# An antibody Fv against a LytTR-type domain protein

The starting design was an antibody Fv set against the helices, strands and loops of an HTH LytTR-type domain-containing protein from Flavobacteriaceae. All structures and binding changes described here were computed, not measured at the bench.

Target sequence: MTISGKNKSETLKIFESDFVFAKAQQNYVDVYYKTEIGIEQKTFRNTLSNIMKQLPKAWQVHRSYLVNLDYLTSLEGNARKRFMRISETEETIPISQVYYEALHKRLSN

Starting design: VH: QVQLQESGAELVRPGASVKLSCKASGYTSIYYLMNWVKQRPGQGLEWIGNIWVSDGKINYNQKFKDKATLTVDKSSNTAYIQLSSPTSEDSAVYYCTRIYRTFTYWGQGTTLTVSA VL: DIQLTQSPALMSASPGEKVTMTCSASSSVFLIYWYQQKPRSSPKPWIYLASKLESGVPARFSGSGSGTSYSLTISSMEAEDAATYYCQQLLNGRITFGGGTKLELK

In silico complex, binder last:
Amino acid sequence: MTISGKNKSETLKIFESDFVFAKAQQNYVDVYYKTEIGIEQKTFRNTLSNIMKQLPKAWQVHRSYLVNLDYLTSLEGNARKRFMRISETEETIPISQVYYEALHKRLSN
Amino acid sequence: QVQLQESGAELVRPGASVKLSCKASGYTSIYYLMNWVKQRPGQGLEWIGNIWVSDGKINYNQKFKDKATLTVDKSSNTAYIQLSSPTSEDSAVYYCTRIYRTFTYWGQGTTLTVSA
Amino acid sequence: DIQLTQSPALMSASPGEKVTMTCSASSSVFLIYWYQQKPRSSPKPWIYLASKLESGVPARFSGSGSGTSYSLTISSMEAEDAATYYCQQLLNGRITFGGGTKLELK
């Protein structure tokens, strides 16, 4: 699959299974993906919504985070603060209340 | 691709501390959850506890909190379980299992026999 | 900790019969796994995320459920399906196994 920013010269070609997570920062989205040497990151000038449309495996869990649920290892926390731990990174991924019920339903089948 | 190599079978006397190992090899990262599972002959699976290899955070089954000590050596990608004061009830097969993404991987198991 | 209760503990089925076994949780869970174990072998991953088959698992197997109630179904029993099946949950970094269902060929 191909991921692009608003600038056409900003592109990334990866397999769908190599997408791990994405994080929005101001007007940019950092996309994290697997390579042969580990996890790498590419920054795109774009919105999280537009990046999500290009990522078939992306699931939104927070206003600023998309995750590939195939990398989910553990759901953690309590009703006041929920997060997940995923493979390939030490970074914990916050889960906001708005997205929690949909995520729960998605994982519960 | 990923292999979990557990240490060999052990025969120990009651009270003699024992330490079992589980080395992850092949294509691996350090960002995974390593579990230890006990199975006595003809019995079900019992979760002992786990350790996040990357940061060393540990969860114990309360039943095993005073029996088992989990550690990891990040540089060798090896997890350990130490069993204190073994009794015949600790005679079992001990599995390491790795959770990576939503999949689990299992070692071959280590048979521990605590002689009378 | 969350308790998982598997039912029945022991069952038999003839070739071709539909088999259903259950896994009930003491509170809601959602990372549910199933394992197949044959004598003198380690458990084999069989079903993940309640319903997704591991690679190499025959299509006659299926998993379903949500919340506190989950099941594993074999649409048509084969002799090779005789084994013990365990369910497992993972929540807040903590794992629970069910007690197992031993499935025998009648």
């Amino acid at each position: 699959m191909t991921i692009s920013g608003k600038n056409k010269s900003e592109t990334l070609k990866i397999f769908e299974s190599d997408f791990v997570f994405a994080k929005a920062q101001q007007n940019y989205v950092d996309v994290y993906y697997k390579t042969e040497i580990g996890i790498e990151q590419k920054t795109f000038r774009n919105t999280l919504s537009n990046i999500m449309k290009q990522l078939p495996k992306a699931w939104q869990v927070h206003r600023s985070y998309l995750v590939n649920l195939d990398y989910l290892t553990s759901l953690e926390g309590n009703a006041r603060k929920r997060f997940m731990r995923i493979s390939e990174t030490e970074e914990t991924i916050p889960i906001s209340q708005v997205y929690y019920e949909a995520l729960h339903k998605r994982l519960s089948n | 691709q990923v292999q979990l190599q557990e240490s060999g079978a052990e025969l120990v006397r009651p009270g003699a501390s024992v330490k079992l190992s589980c080395k992850a090899s092949g294509y691996t990262s350090i960002y995974y959850l390593m579990n230890w599972v006990k199975q006595r002959p003809g019995q079900g699976l019992e979760w002992i506890g786990n350790i996040w290899v990357s940061d060393g955070k540990i969860n114990y089954n309360q039943k095993f909190k005073d029996k088992a000590t989990l550690t990891v050596d990040k540089s060798s990608n090896t997890a350990y379980i130490q069993l204190s004061s073994p009794t015949s009830e600790d005679s079992a097969v001990y599995y390491c299992t790795r959770i990576y993404r939503t999949f689990t991987y299992w070692g071959q198991g280590t048979t521990l026999t605590v002689s009378a | 900790d969350i308790q998982l209760t598997q039912s029945p503990a022991l069952m038999s089925a003839s070739p071709g019969e539909k088999v259903t076994m259950t896994c009930s949780a003491s509170s809601s869970v959602f990372l549910i796994y199933w394992y197949q174990q044959k004598p003198r072998s380690s458990p084999k991953p069989w079903i993940y995320l309640a319903s997704k088959l591991e690679s190499g698992v025959p299509a006659r197997f299926s998993g379903s459920g949500s919340g506190t109630s989950y099941s594993l179904t074999i649409s048509s029993m084969e002799a090779e399906d005789a084994a013990t099946y365990y369910c497992q949950q993972l929540l807040n970094g903590r794992i629970t196994f069910g007690g197992g269902t031993k499935l025998e060929l009648k």

Binder residues are labelled HC (heavy chain) or LC (light chain), and numbering runs sequentially along each chain instead of following an antibody scheme.

HC Tyr31 and Tyr100 lay against the target loop from Ser87 to Glu90, while HC Trp52 covered target Thr73, Ser74 and Arg85. CDR-H3 also reached target Asp70 to Thr73. CDR-L3 ran along target Ser74 to Gly77, and LC Phe30 rested on target Leu75, His104 and Leu107.

## CDR-L1 and the heavy-chain loops

The mutant LC L31F was much less likely to bind than the starting design, by the model. Leucine had only grazed target Leu72 to Leu75 and Leu107, and with phenylalanine no reliable complex was predicted. Light contact need not mean spare room: a rigid ring may have been too large here.

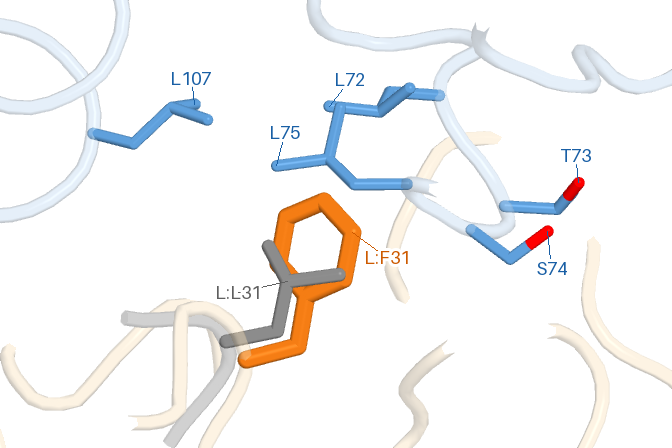
LC L31F beside target Leu72 to Leu75 and Leu107, with the old side chain in gray, the new one in orange and target residues in blue. Only one of the repeated predictions is pictured each time, with dashes for its possible hydrogen bonds; some don't hold up in repeat predictions, and the text doesn't count them.

With HC S54N/K57E, predicted binding was weaker. HC Ser54 had brushed target Arg85 and Glu90, while HC Lys57 had formed a salt bridge with target Glu76, close to the like charge of Arg85. Reversing the charge could relieve that repulsion but would forfeit the bridge. The mutant's placement was uncertain, and neither mutation could be blamed alone.

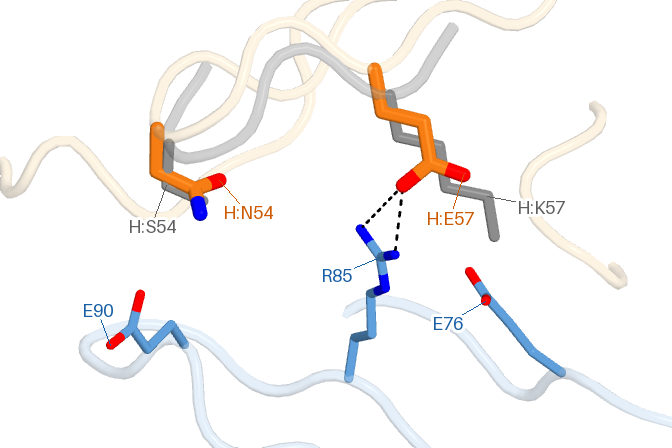
HC S54N/K57E near target Glu76, Arg85 and Glu90.

For HC Y31L/LC N92R, predicted affinity decreased sharply. HC Tyr31 had spread across target Ser87 to Glu90, and LC Asn92 had hydrogen-bonded to the backbone of target Leu75 and Gly77. No dependable arrangement emerged. Losing the broad ring, introducing a long charged side chain, or both could have been responsible.

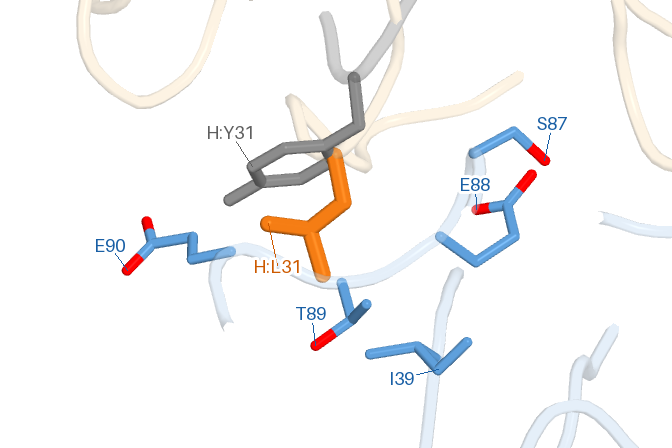
HC Y31L beside target Ile39 and Ser87 to Glu90.

HC T102S/LC L90D was expected to be a much weaker binder. HC Thr102 had rested on target Asp70 and Leu72 and hydrogen-bonded to their backbones, while LC Leu90 had sat against target Ser74. The mutant could not be placed with confidence. Both mutations removed nonpolar surface, and aspartate may have added the cost of burying a charge.

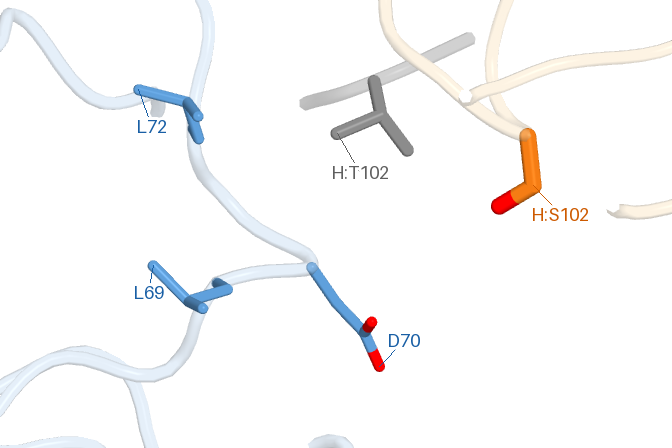
HC T102S, laid onto the earlier design's pose, with target Leu69, Asp70 and Leu72.

HC D55Y/LC L90Q made predicted binding far weaker and left the complex poorly defined. Tyrosine could not replace the salt bridge from HC Asp55 to target Arg85, and glutamine put a polar amide where leucine had met target Ser74. Either might have mattered. The starting design remained the running best.

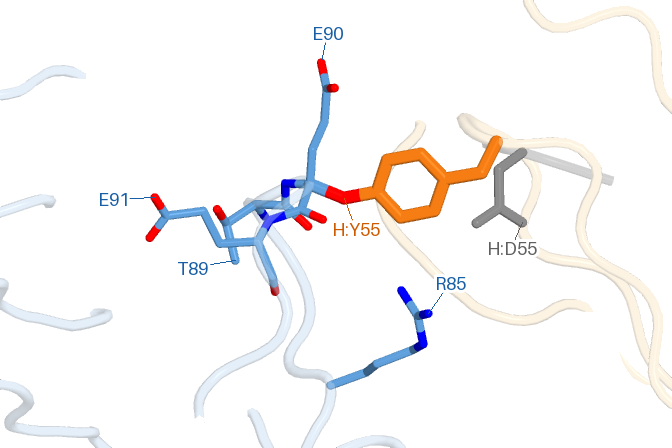
HC D55Y near target Arg85 and Thr89 to Glu91.

## CDR-L3, CDR-H2 and the target strands

LC L91M greatly decreased predicted affinity. Leucine had leaned on target Leu75, and methionine gave no trustworthy binding mode. The contacts did not explain so large an effect from exchanging one hydrophobic side chain for another.

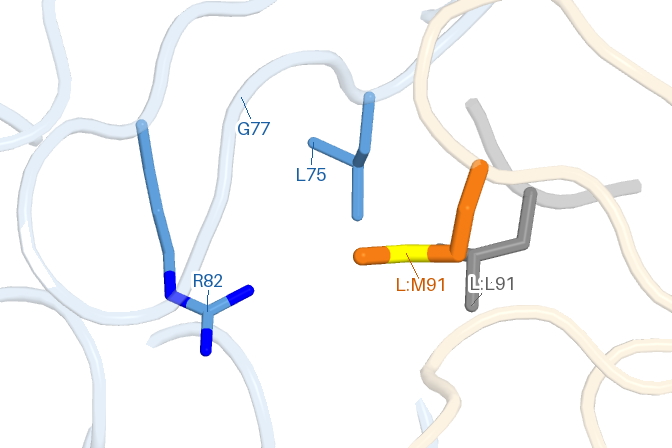
LC L91M with target Leu75, Gly77 and Arg82.

LC G93S increased predicted affinity and became the running best. Glycine had made a hydrogen bond from its backbone to target Ser74. Serine kept it and added bonds to target Glu76 through both backbone and side chain. A small hydroxyl suits a neighbouring carboxylate, which probably accounted for the gain.

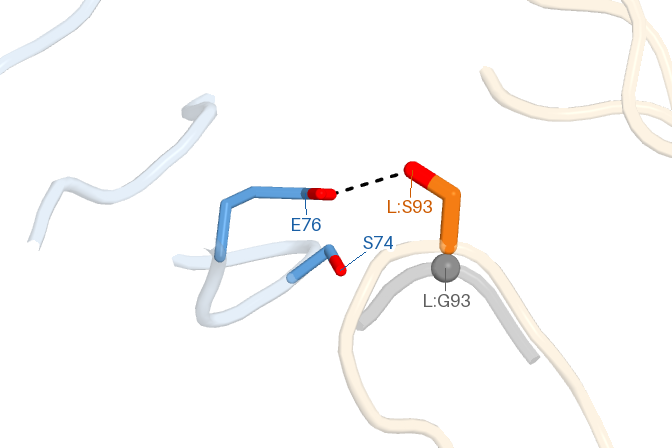
LC G93S beside target Ser74 and Glu76.

On that background, LC L90M was less likely to bind, by the model. Both side chains rested on target Ser74, so the contacts offered no clear reason. Leucine's branched, nonpolar shape may have fitted best, consistent with the earlier paired mutants carrying aspartate or glutamine here.

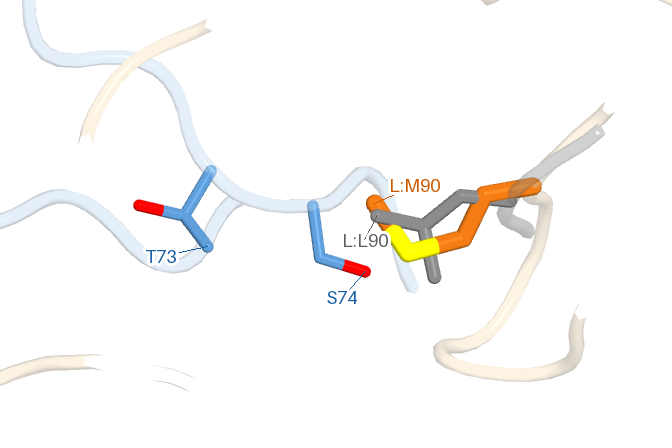
LC L90M next to target Thr73 and Ser74.

HC K57E/LC L91H left predicted binding essentially unchanged and was not kept. In the running best, HC Lys57 now only skimmed target Arg85, whereas glutamate formed a salt bridge with it. Meanwhile, histidine traded the packing of LC Leu91 on target Leu75 for glancing contacts with target Ser74, Leu75 and Gly77. A gain and a loss may have cancelled.

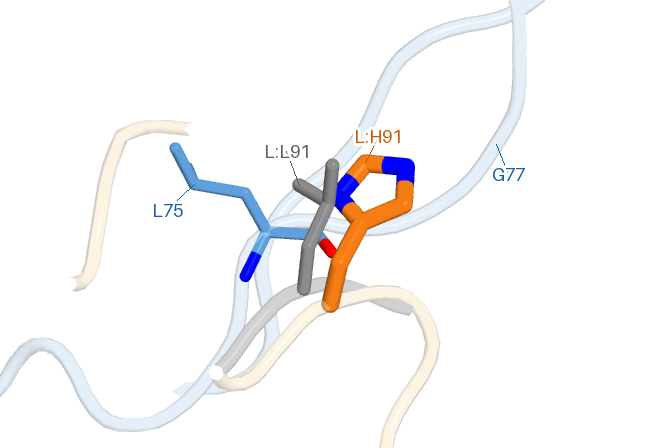
LC L91H with target Leu75 and Gly77.

LC N92V was expected to be a far weaker binder. Asparagine had paired backbone to backbone with target Leu75, lain against Glu76 and hydrogen-bonded to the backbone of Gly77. Valine's side chain cannot form hydrogen bonds, which may be why no convincing complex appeared.

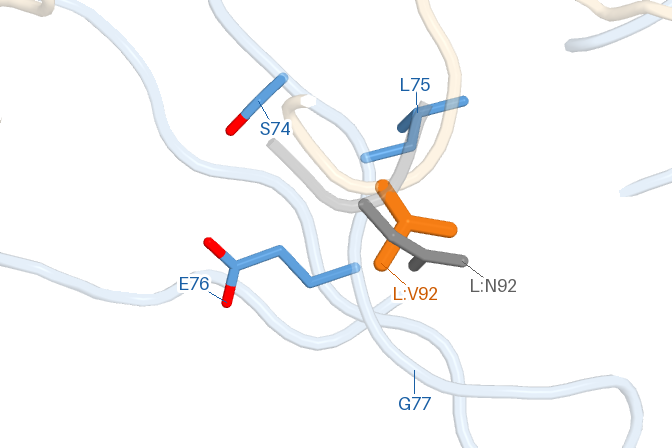
LC N92V along target Ser74 to Gly77.

With HC K57W, predicted affinity fell steeply and the binder's position became uncertain. Lysine had made only marginal contact with target Arg85, so the bulk of tryptophan seemed a likelier cause than any lost interaction.

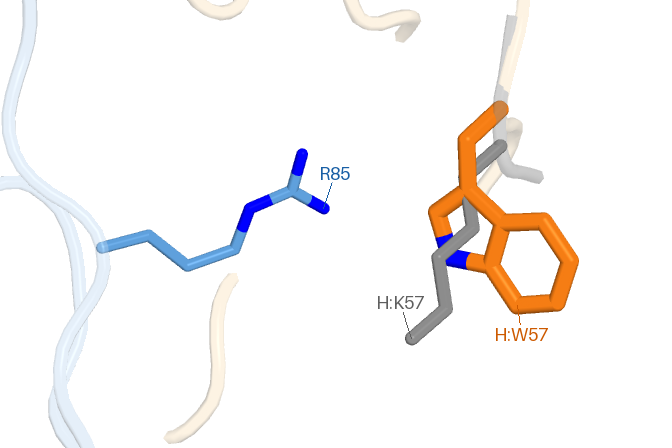
HC K57W near target Arg85.

LC N92T was much less likely to bind, by the model, and yielded no reliable structure. Threonine is polar, but like valine it is short and branches close to the backbone. Together these mutants suggested that asparagine's reach to target Gly77, or the loop shape it allowed beside target Leu75, mattered more than polarity alone.

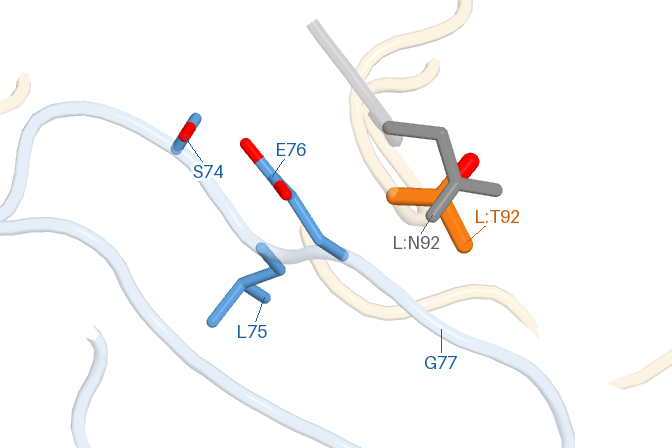
LC N92T along target Ser74 to Gly77.

## CDR-L1, CDR-H3 and the target helices

Predicted binding was stronger with HC K57E/LC F30I, and both mutations joined LC G93S in the running best. HC Glu57 again bridged to target Arg85. LC Phe30 had by now been packing only on target Leu75 and His104; isoleucine kept both and also reached Leu107. Its neighbour LC Leu31 settled against target Ser74 and Leu75. Charge pairing and closer packing could both have helped, but neither mutation was tested alone.

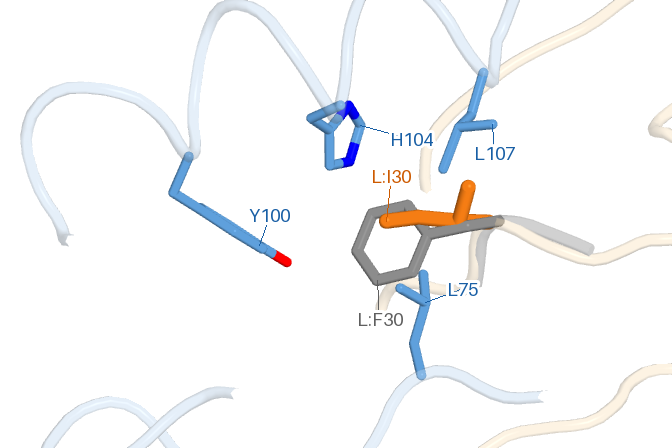
LC F30I among target Leu75, Tyr100, His104 and Leu107.

HC I99V made no appreciable difference to predicted affinity, so isoleucine stayed. Both residues sat against target Thr73, suggesting that the extra carbon contributed little.

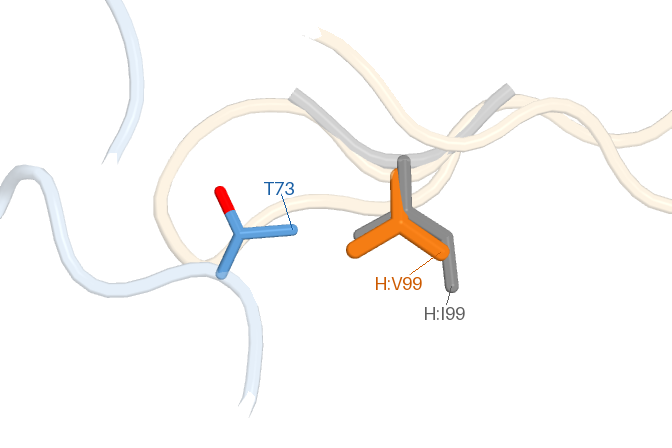
HC I99V beside target Thr73.

HC Y31W/LC I30E was expected to be a weaker binder than the running best. Tryptophan covered the same target loop, Ser87 to Glu90, as tyrosine had. Glutamate stayed against target Leu75 and His104 and gained hydrogen bonds to target Tyr100 and His104, but lost Leu107. Those bonds may not have repaid the cost of placing a charge beside leucines, although the tryptophan could also have contributed.

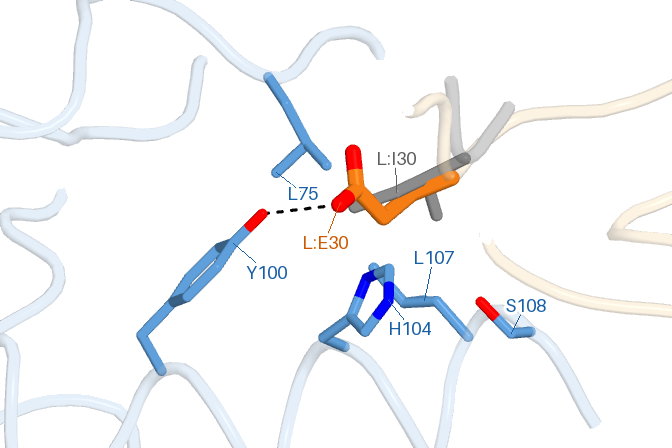
LC I30E among target Leu75, Tyr100, His104, Leu107 and Ser108.

HC T102L increased predicted affinity and was kept. In the running best, threonine had held just its backbone hydrogen bond to target Leu72. Leucine preserved that bond and packed against target Asp70 and Leu72, probably because its larger nonpolar side chain filled the site better. Elsewhere, LC Lys52 no longer sat near the like charge of target Arg106, which may also have helped.

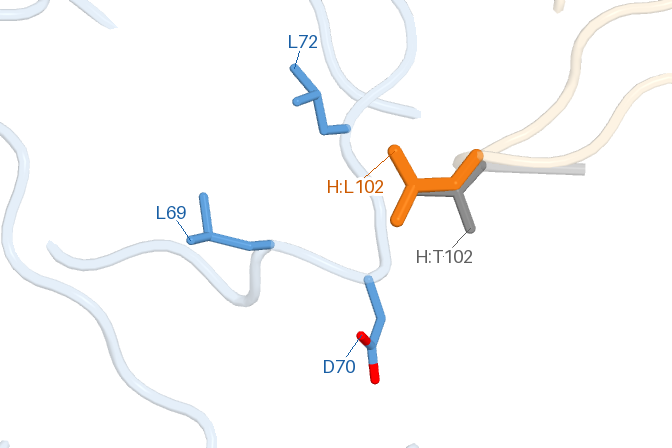
HC T102L with target Leu69, Asp70 and Leu72.

## The whole interface

The best design overall carried HC K57E/T102L and LC F30I/G93S. Its complex was modelled with confidence, and its predicted binding was far stronger than that of the starting design.

Final design: VH: QVQLQESGAELVRPGASVKLSCKASGYTSIYYLMNWVKQRPGQGLEWIGNIWVSDGEINYNQKFKDKATLTVDKSSNTAYIQLSSPTSEDSAVYYCTRIYRLFTYWGQGTTLTVSA VL: DIQLTQSPALMSASPGEKVTMTCSASSSVILIYWYQQKPRSSPKPWIYLASKLESGVPARFSGSGSGTSYSLTISSMEAEDAATYYCQQLLNSRITFGGGTKLELK

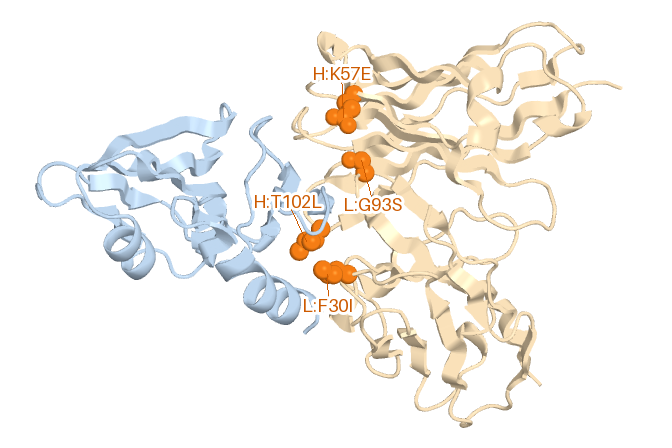
The final complex, with the target in pale blue, the binder in pale orange and side chains that differ from the start as orange spheres.

The predictions favored a binder that followed target Asp70 to Gly77 with backbone hydrogen bonds and well-fitted aliphatic side chains: leucine at HC 102 and LC 31, 90 and 91, isoleucine at LC 30, and isoleucine or valine at HC 99. Near target Glu76 and Gly77, they favored the compact polar pair LC Asn92 and Ser93. The best model also met target Arg85 with two acids, HC Asp55 and Glu57, and retained aromatic cover from HC Tyr31, Trp52 and Tyr100, though none of these residues had its contribution isolated.

The predictions disfavored large rings at LC 31 and HC 57, methionine at LC 90 or 91, and valine or threonine at LC 92. On the less direct evidence of paired mutations, they also argued against charged or polar side chains at LC 30 and 90, and against replacing HC Tyr31 or Asp55.